User: How can a nanobody grip a largely helical surface where greasy leucines and a phenylalanine lie beside a histidine and a charged arginine? It has to cover the hydrocarbon without stranding the polar groups.

The target is a DUF2513 domain-containing protein from Pseudomonas: MDIEHNAKNLLFLIAQLSADHPKSSAQLHGKPDDVLAGLRQLHLLHLITGTITHGSIKDPLGYQWASAENILLTKRGEAFKPV

The starting nanobody is: EVQLVESGGGLVKPGGSLRLSCAASGFTSSNYVMAWFRQAPGKEREFVSAILSTGFTFYADSVKGRFTISRDNAKNSLYLQMNSLRAEDTAVYYCAAFLADPSNSAQDYWGQGTLVTVSS

Advisor: Every structure and binding verdict here is computed, not measured. Numbering is sequential along each chain, with no antibody scheme.

At the start, binder Val33, Leu52 and Ala100 gather around target Leu45, while binder Phe47, Phe58 and Phe98 meet target Phe80. Binder Phe56 lies against the target's N-terminal helix, and binder Asp108 pairs with target Arg76. Each round is compared with the parent sequence, the best design so far.

User: Does the p.Leu99Lys + p.Asp101Leu variant gain or lose affinity?

Advisor: It loses predicted affinity. In CDR3, Leu99 makes a backbone hydrogen bond to target Arg76, and Asp101 grazes target His46. The variant has no reliable bound model. Adding a positive charge and removing a negative one may be unfavorable near that arginine.

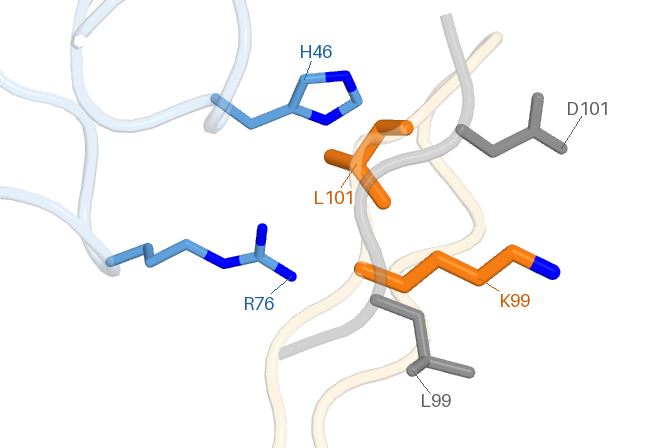
The p.Leu99Lys + p.Asp101Leu variant is overlaid on the parent's pose, with old side chains gray, new ones orange, and target His46 and Arg76 blue. Dashes in these pictures mark polar contacts in a single prediction; the text counts only contacts that most of the models share.

User: Is p.Asn31Ala + p.Phe56Tyr + p.Phe98Ile likely to harm binding?

Advisor: Yes, it is predicted to be harmful. Binder Asn31 skims target Leu44 and Leu45, Phe56 rests on target Ile3, Asn6 and Ala7, and Phe98 lies against target Arg76 and Phe80. Losing the ring at 98 could matter, but the variant's placement is too uncertain to tell.

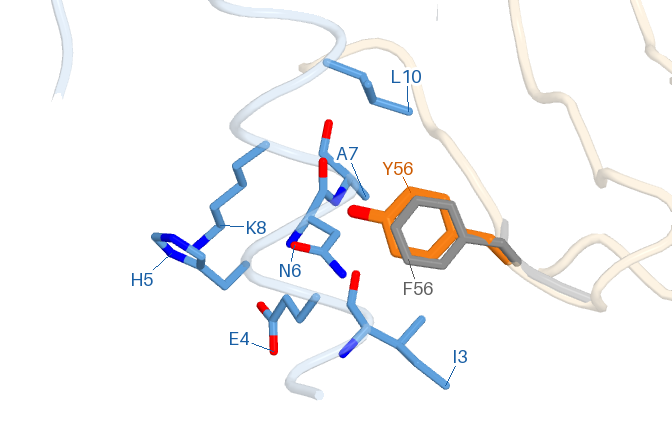
The p.Phe56Tyr edit is overlaid on the parent's pose near target Ile3, Asn6 and Ala7.

User: Would p.Phe58Tyr + p.Ala100Leu + p.Asp108Asn be a gain or a loss?

Advisor: A predicted loss, with no dependable pose. Asparagine cannot keep binder Asp108's salt bridge to target Arg76. Tyrosine also brings a hydroxyl toward nonpolar target Ala7, Leu11 and Phe80, and leucine may crowd target Leu45, so the blame could be shared.

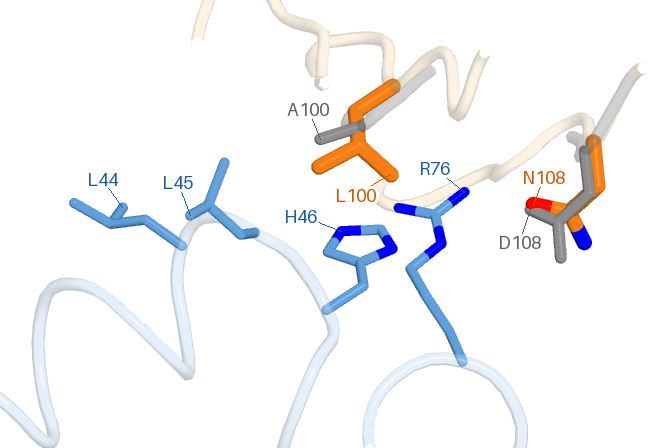
The p.Ala100Leu + p.Asp108Asn edits are superposed on the parent's pose beside target Leu45 and Arg76.

User: How should p.Phe98Tyr + p.Leu99Phe rank against the parent sequence?

Advisor: Below it in modelled binding, and its contacts are uncertain. A hydroxyl may fit poorly where binder Phe98 meets target Arg76 and Phe80. Binder Leu99 bonds through its backbone, so a larger side chain offers no obvious benefit.

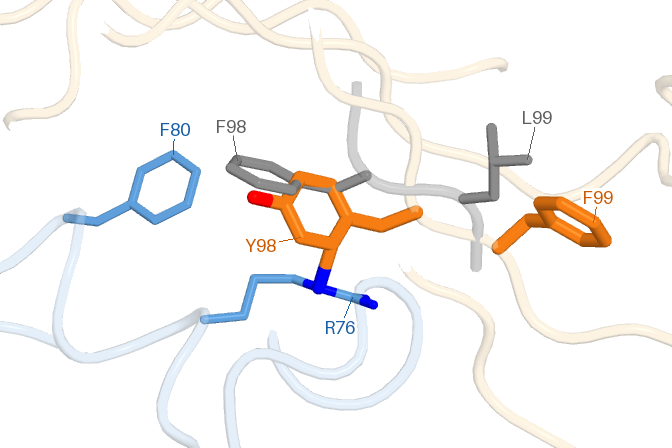
The p.Phe98Tyr + p.Leu99Phe edits appear with target Arg76 and Phe80.

User: Tell me whether p.Phe56Leu + p.Phe98Trp + p.Ala106Lys gains or loses affinity.

Advisor: It is predicted to lose affinity. No convincing complex emerges, but tryptophan may be too bulky against target Arg76 and Phe80. Lysine also puts a long, charged chain where binder Ala106 touches target His46, and Leu56 removes a ring from beside the target's N-terminal helix.

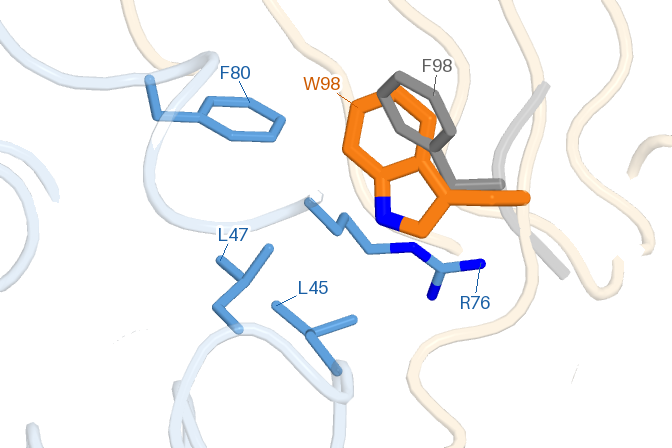
The p.Phe98Trp edit is laid onto the parent's pose among target Leu45, Leu47, Arg76 and Phe80.

User: Is p.Leu52Ile + p.Phe58Leu + p.Phe98Val likely to be harmful?

Advisor: Yes, harm is expected, and the variant finds no clear binding position. Two binder rings that touch target Phe80 disappear together, while residue 52 changes shape against target Leu45. Staying hydrophobic is apparently not enough.

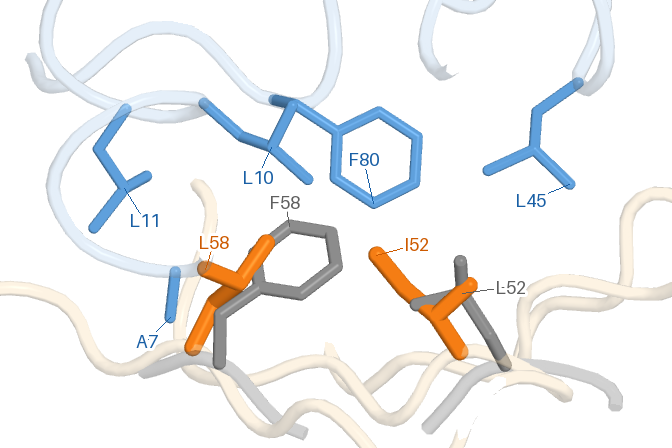
The p.Leu52Ile + p.Phe58Leu edits appear with target Ala7, Leu11, Leu45 and Phe80.

User: Would p.Asn31Asp + p.Ala50Asp be a gain or a loss?

Advisor: A computed loss. Binder Asn31 only brushes target Leu44 and Leu45, as Ala50 does target Phe80. The new contacts cannot be trusted, but carboxylates beside these oily residues would probably shed water without finding a partner.

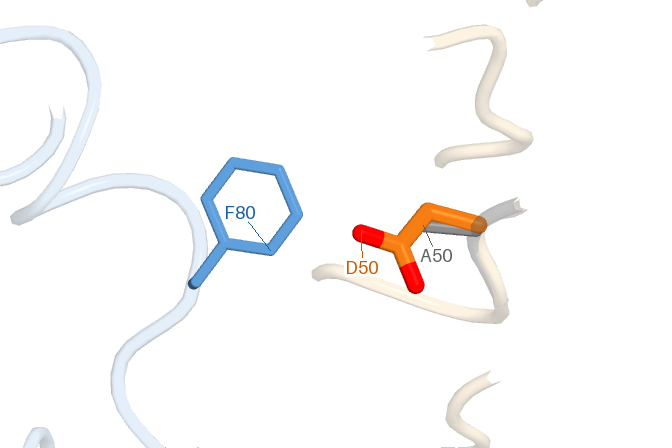
The p.Ala50Asp edit is overlaid on the parent's pose beside target Phe80.

User: Where does p.Leu52Val + p.Leu99Asp rank against the parent sequence?

Advisor: Below it in the predictions, without a settled pose. Valine may fall short of target Leu45, which binder Leu52 reaches. Asp99 might seem a partner for target Arg76, but the existing bond uses the binder's backbone, and the side chain need not face the arginine.

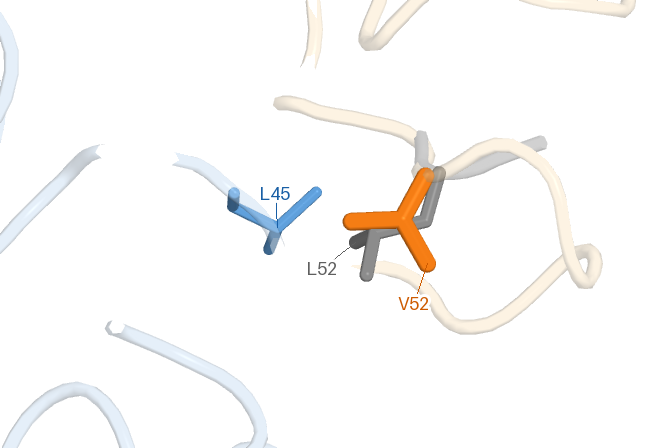
The p.Leu52Val edit is superposed on the parent's pose beside target Leu45.

User: Does p.Leu99Trp + p.Asp108Glu gain or lose affinity?

Advisor: It loses modelled affinity. Both binder positions engage target Arg76 in the parent sequence. Glutamate keeps the charge but may overshoot the salt bridge, and tryptophan may disturb the loop. There is no reliable structure to settle which.

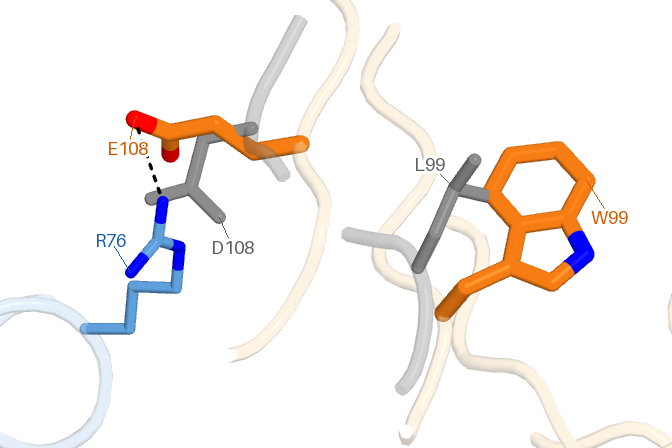
The p.Leu99Trp + p.Asp108Glu edits appear with target Arg76.

User: Is p.Phe56Val + p.Leu99Phe + p.Gln107Leu likely to hurt binding?

Advisor: Yes, it is predicted to hurt, so the starting design remains the parent sequence. Valine offers less surface to target Ile3, Asn6 and Ala7, and the other edits could shift the binder backbone that bonds to target Arg76. The variant's own contacts are unresolved.

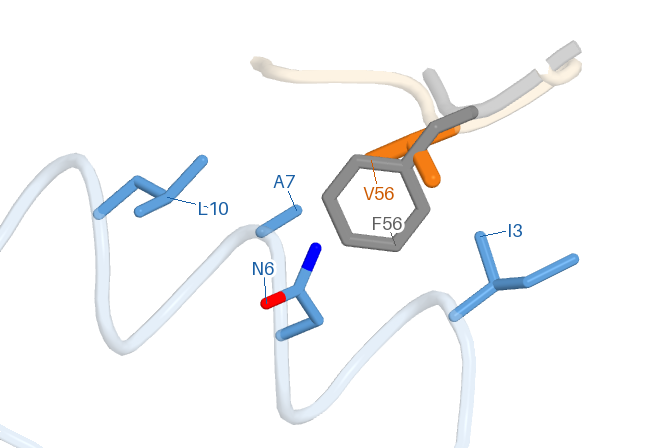
The p.Phe56Val edit appears with target Ile3, Asn6, Ala7 and Leu10.

User: Would p.Val33Ile + p.Ala100Val + p.Ala106Thr be a gain or a loss?

Advisor: A large predicted gain, and this becomes the parent sequence. In CDR1, Ile33 keeps valine's contact with target Leu45 and reaches target Leu47 and Phe80 too. In CDR3, Val100 extends from target Leu45 to His46, and Thr106 from target His46 to Arg76. Binder Asn104 also settles against that histidine. These small enlargements seem to fill spare room, though none can be credited alone.

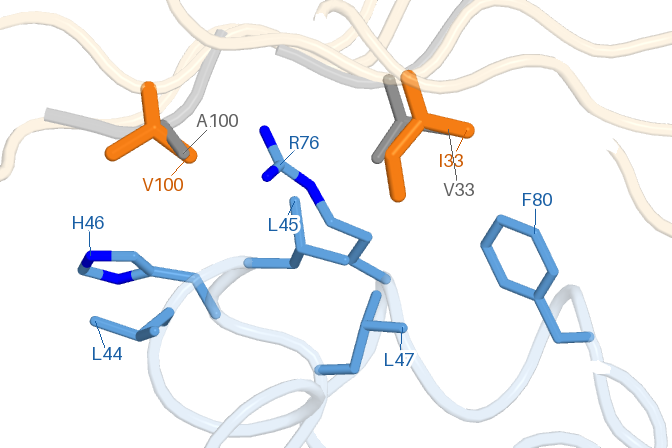
The p.Val33Ile + p.Ala100Val edits appear with target Leu45, His46, Leu47 and Phe80.

User: How should p.Ile33Leu + p.Val100Thr + p.Thr106Ala rank against the parent sequence?

Advisor: About level in predicted binding, so these edits are not kept. Binder Leu33 holds target Leu45 and Phe80 but loses Leu47, while Thr100, shaped like valine, still touches target Leu45 and His46. Binder Ala106 has no lasting contact, and Asn104 slips off the histidine. The thinner packing does not explain the even result.

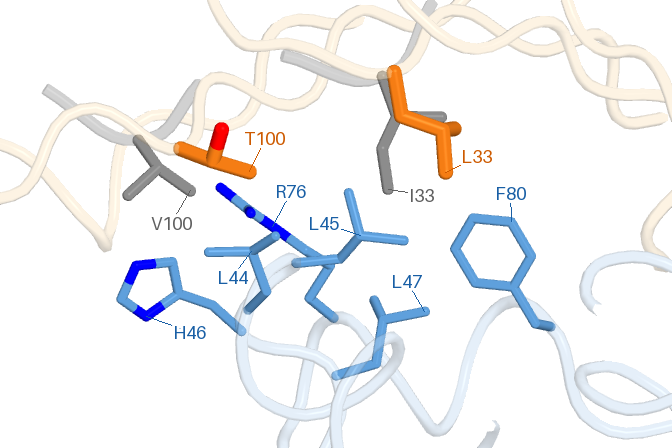
The p.Ile33Leu + p.Val100Thr edits appear with target Leu45, His46, Leu47 and Phe80.

User: Tell me whether p.Ile33Met + p.Phe56Tyr + p.Asp108Glu gains or loses affinity.

Advisor: It loses a great deal of predicted affinity and has no credible pose. Flexible methionine may fit target Leu45, Leu47 and Phe80 less snugly than isoleucine, and glutamate may misalign the salt bridge to target Arg76. Binder residue 56, which now rests only on target Ile3, also acquires a hydroxyl.

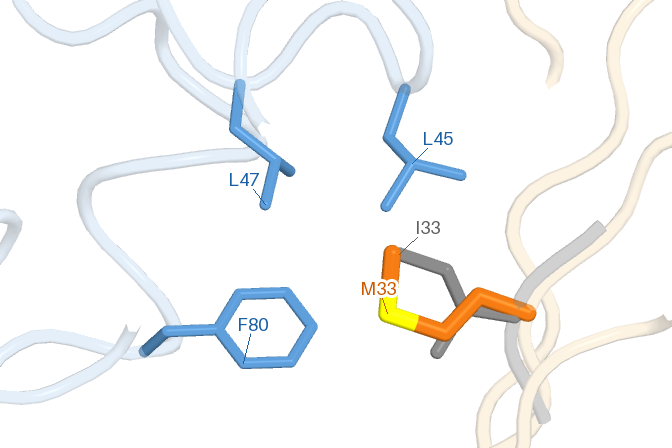
The p.Ile33Met edit is laid onto the parent's pose among target Leu45, Leu47 and Phe80.

User: Is p.Ala50Glu + p.Phe56Thr likely to be harmful?

Advisor: Yes, it is predicted to be very harmful, leaving the bound arrangement unclear. An acid again replaces the binder alanine at the edge of target Phe80, and a small polar residue replaces the ring on target Ile3. Both plausibly suit these nonpolar neighbors poorly.

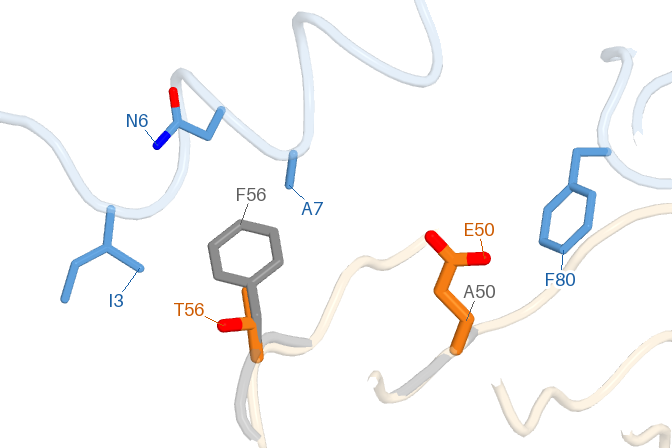
The p.Ala50Glu + p.Phe56Thr edits are overlaid on the parent's pose near target Ile3, Asn6, Ala7 and Phe80.

User: Would p.Ala50Leu + p.Phe56Tyr + p.Thr106Tyr be a gain or a loss?

Advisor: A modelled loss. Binder Leu50 sits more fully against target Phe80, Tyr56 keeps target Ile3, and Tyr106 adds a hydrogen bond to target His46. However, residue 106 gives up target Arg76, and binder Asn104 no longer leans on the histidine. The added contacts may not repay what the bulkier residues displace.

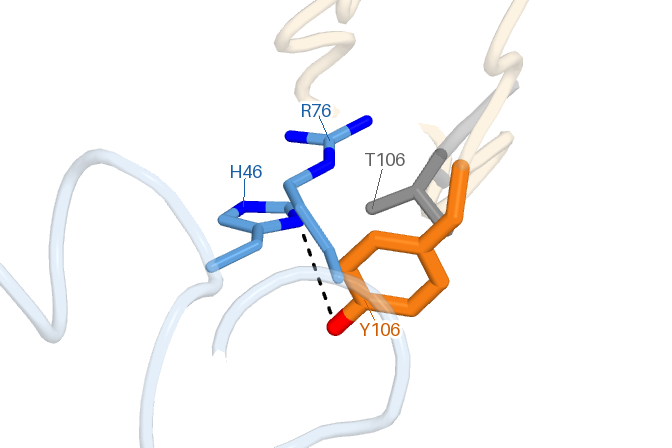
The p.Thr106Tyr edit appears with target His46 and Arg76.

User: Where does p.Ile33Leu + p.Phe58Leu + p.Thr106Ala rank against the parent sequence?

Advisor: Above it in predicted binding, and all three edits carry forward. Binder Leu58 keeps target Ala7 and Leu11 but releases Phe80. Leu33 loses target Leu47, and Ala106 keeps only target His46, on which binder Asn104 stops resting. Meanwhile, binder Asn31 gains a hydrogen bond to the backbone of target Leu44.

The earlier level variant shares the edits at 33 and 106, which suggests that Leu58 helps. That variant also has threonine at 100, however, so the comparison does not isolate it.

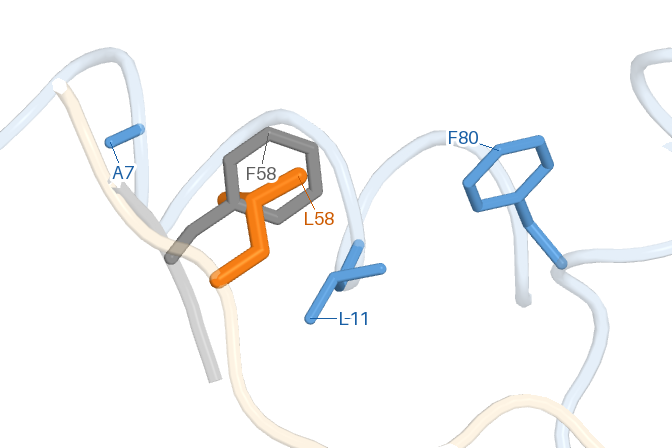
The p.Phe58Leu edit appears with target Ala7, Leu11 and Phe80.

User: Does p.Leu33Ile + p.Phe56Ile gain or lose affinity?

Advisor: It gains predicted affinity and becomes the parent sequence. Binder Ile33 recovers target Leu47 alongside Leu45 and Phe80, and residue 56 moves from target Ile3 to Ala7. Binder Asn31's hydrogen bond disappears, as do framework contacts from Phe37 to target Phe80 and from Phe47 to target Leu11. A better fit of one or both isoleucines may outweigh those losses.

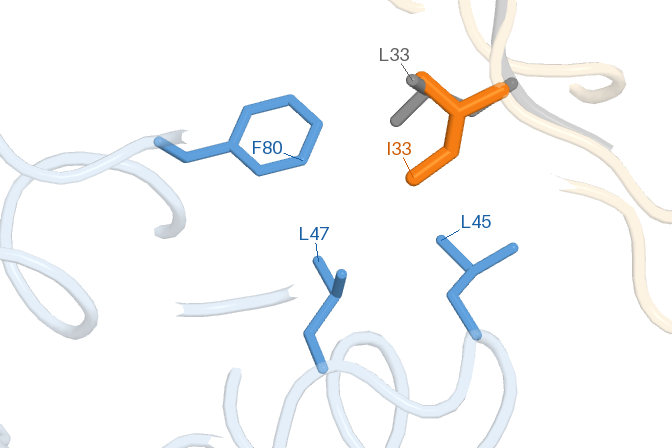
The p.Leu33Ile edit appears with target Leu45, Leu47 and Phe80.

User: Is p.Phe98Ser + p.Asn104Asp likely to harm binding?

Advisor: Yes, severe harm is predicted, and the parent sequence stands. Serine cannot match the surface that binder Phe98 presents to target Arg76 and Phe80. Binder Asn104 now hydrogen-bonds to target His46 through both backbone and side chain, which a new charge could upset. With no trustworthy pose, both explanations remain inferences.

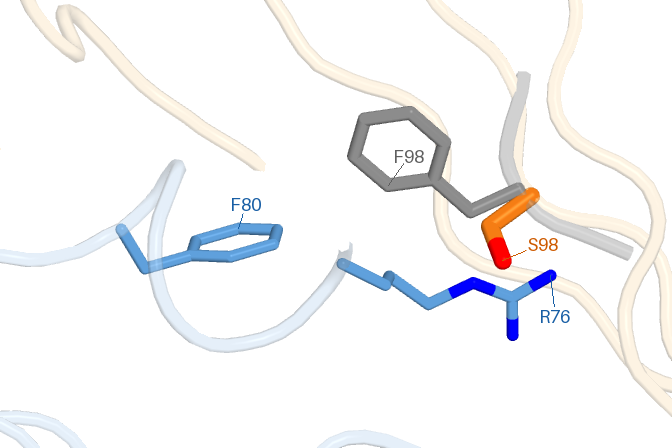
The p.Phe98Ser edit is superposed on the parent's pose beside target Arg76 and Phe80.

User: Which design is best overall, and what does this target want?

Advisor: The best carries p.Val33Ile + p.Phe56Ile + p.Phe58Leu + p.Ala100Val relative to the start. Its predicted binding is far better, and its interface is modelled with confidence.

Its sequence is: EVQLVESGGGLVKPGGSLRLSCAASGFTSSNYIMAWFRQAPGKEREFVSAILSTGITLYADSVKGRFTISRDNAKNSLYLQMNSLRAEDTAVYYCAAFLVDPSNSAQDYWGQGTLVTVSS

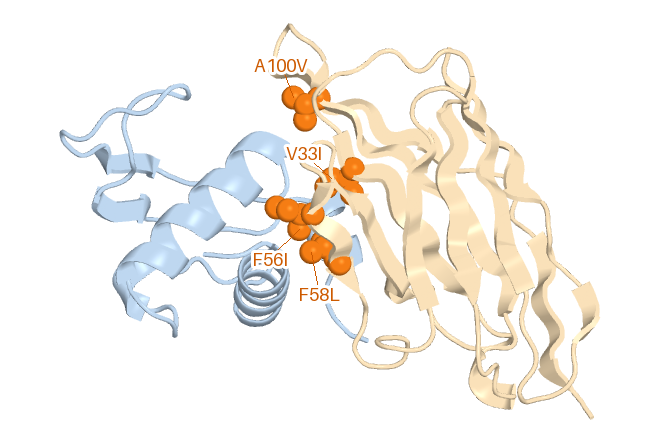
The whole final complex shows the target in pale blue and the binder in pale orange, with side chains that differ from the start as orange spheres.

The predictions favor medium-sized, branched hydrocarbon side chains over the target's nonpolar patch. Binder Ile33 spans target Leu45, Leu47 and Phe80, with binder Leu52 and Val100 also closing around Leu45. Leucine at 33 and threonine at 100 appear tolerable. Binder Ile56 and Leu58 meet target Ala7, and Leu58 also reaches target Leu11. Context matters, since Leu58 also occurs in a lower-ranked variant that alters Leu52 and Phe98.

They also favor keeping binder Phe98 against target Arg76 and Phe80, and the Asp108 salt bridge to that arginine. Every variant changing either ranks lower, though always with other edits present. The same holds for binder Leu99, whose backbone bonds to the arginine. Target His46 is served by neutral, polar Asn104 and a small residue at binder position 106. Framework Phe37, Glu46 and Phe47 touch target Ala79, Val83 and Phe80 respectively, but alternatives there are untested.

As far as combined edits can show, the predictions disfavor acids at binder position 50, hydroxyl-bearing residues at 56, bulky residues at 106, and changes to the ring at 98 or to the length or charge of Asp108.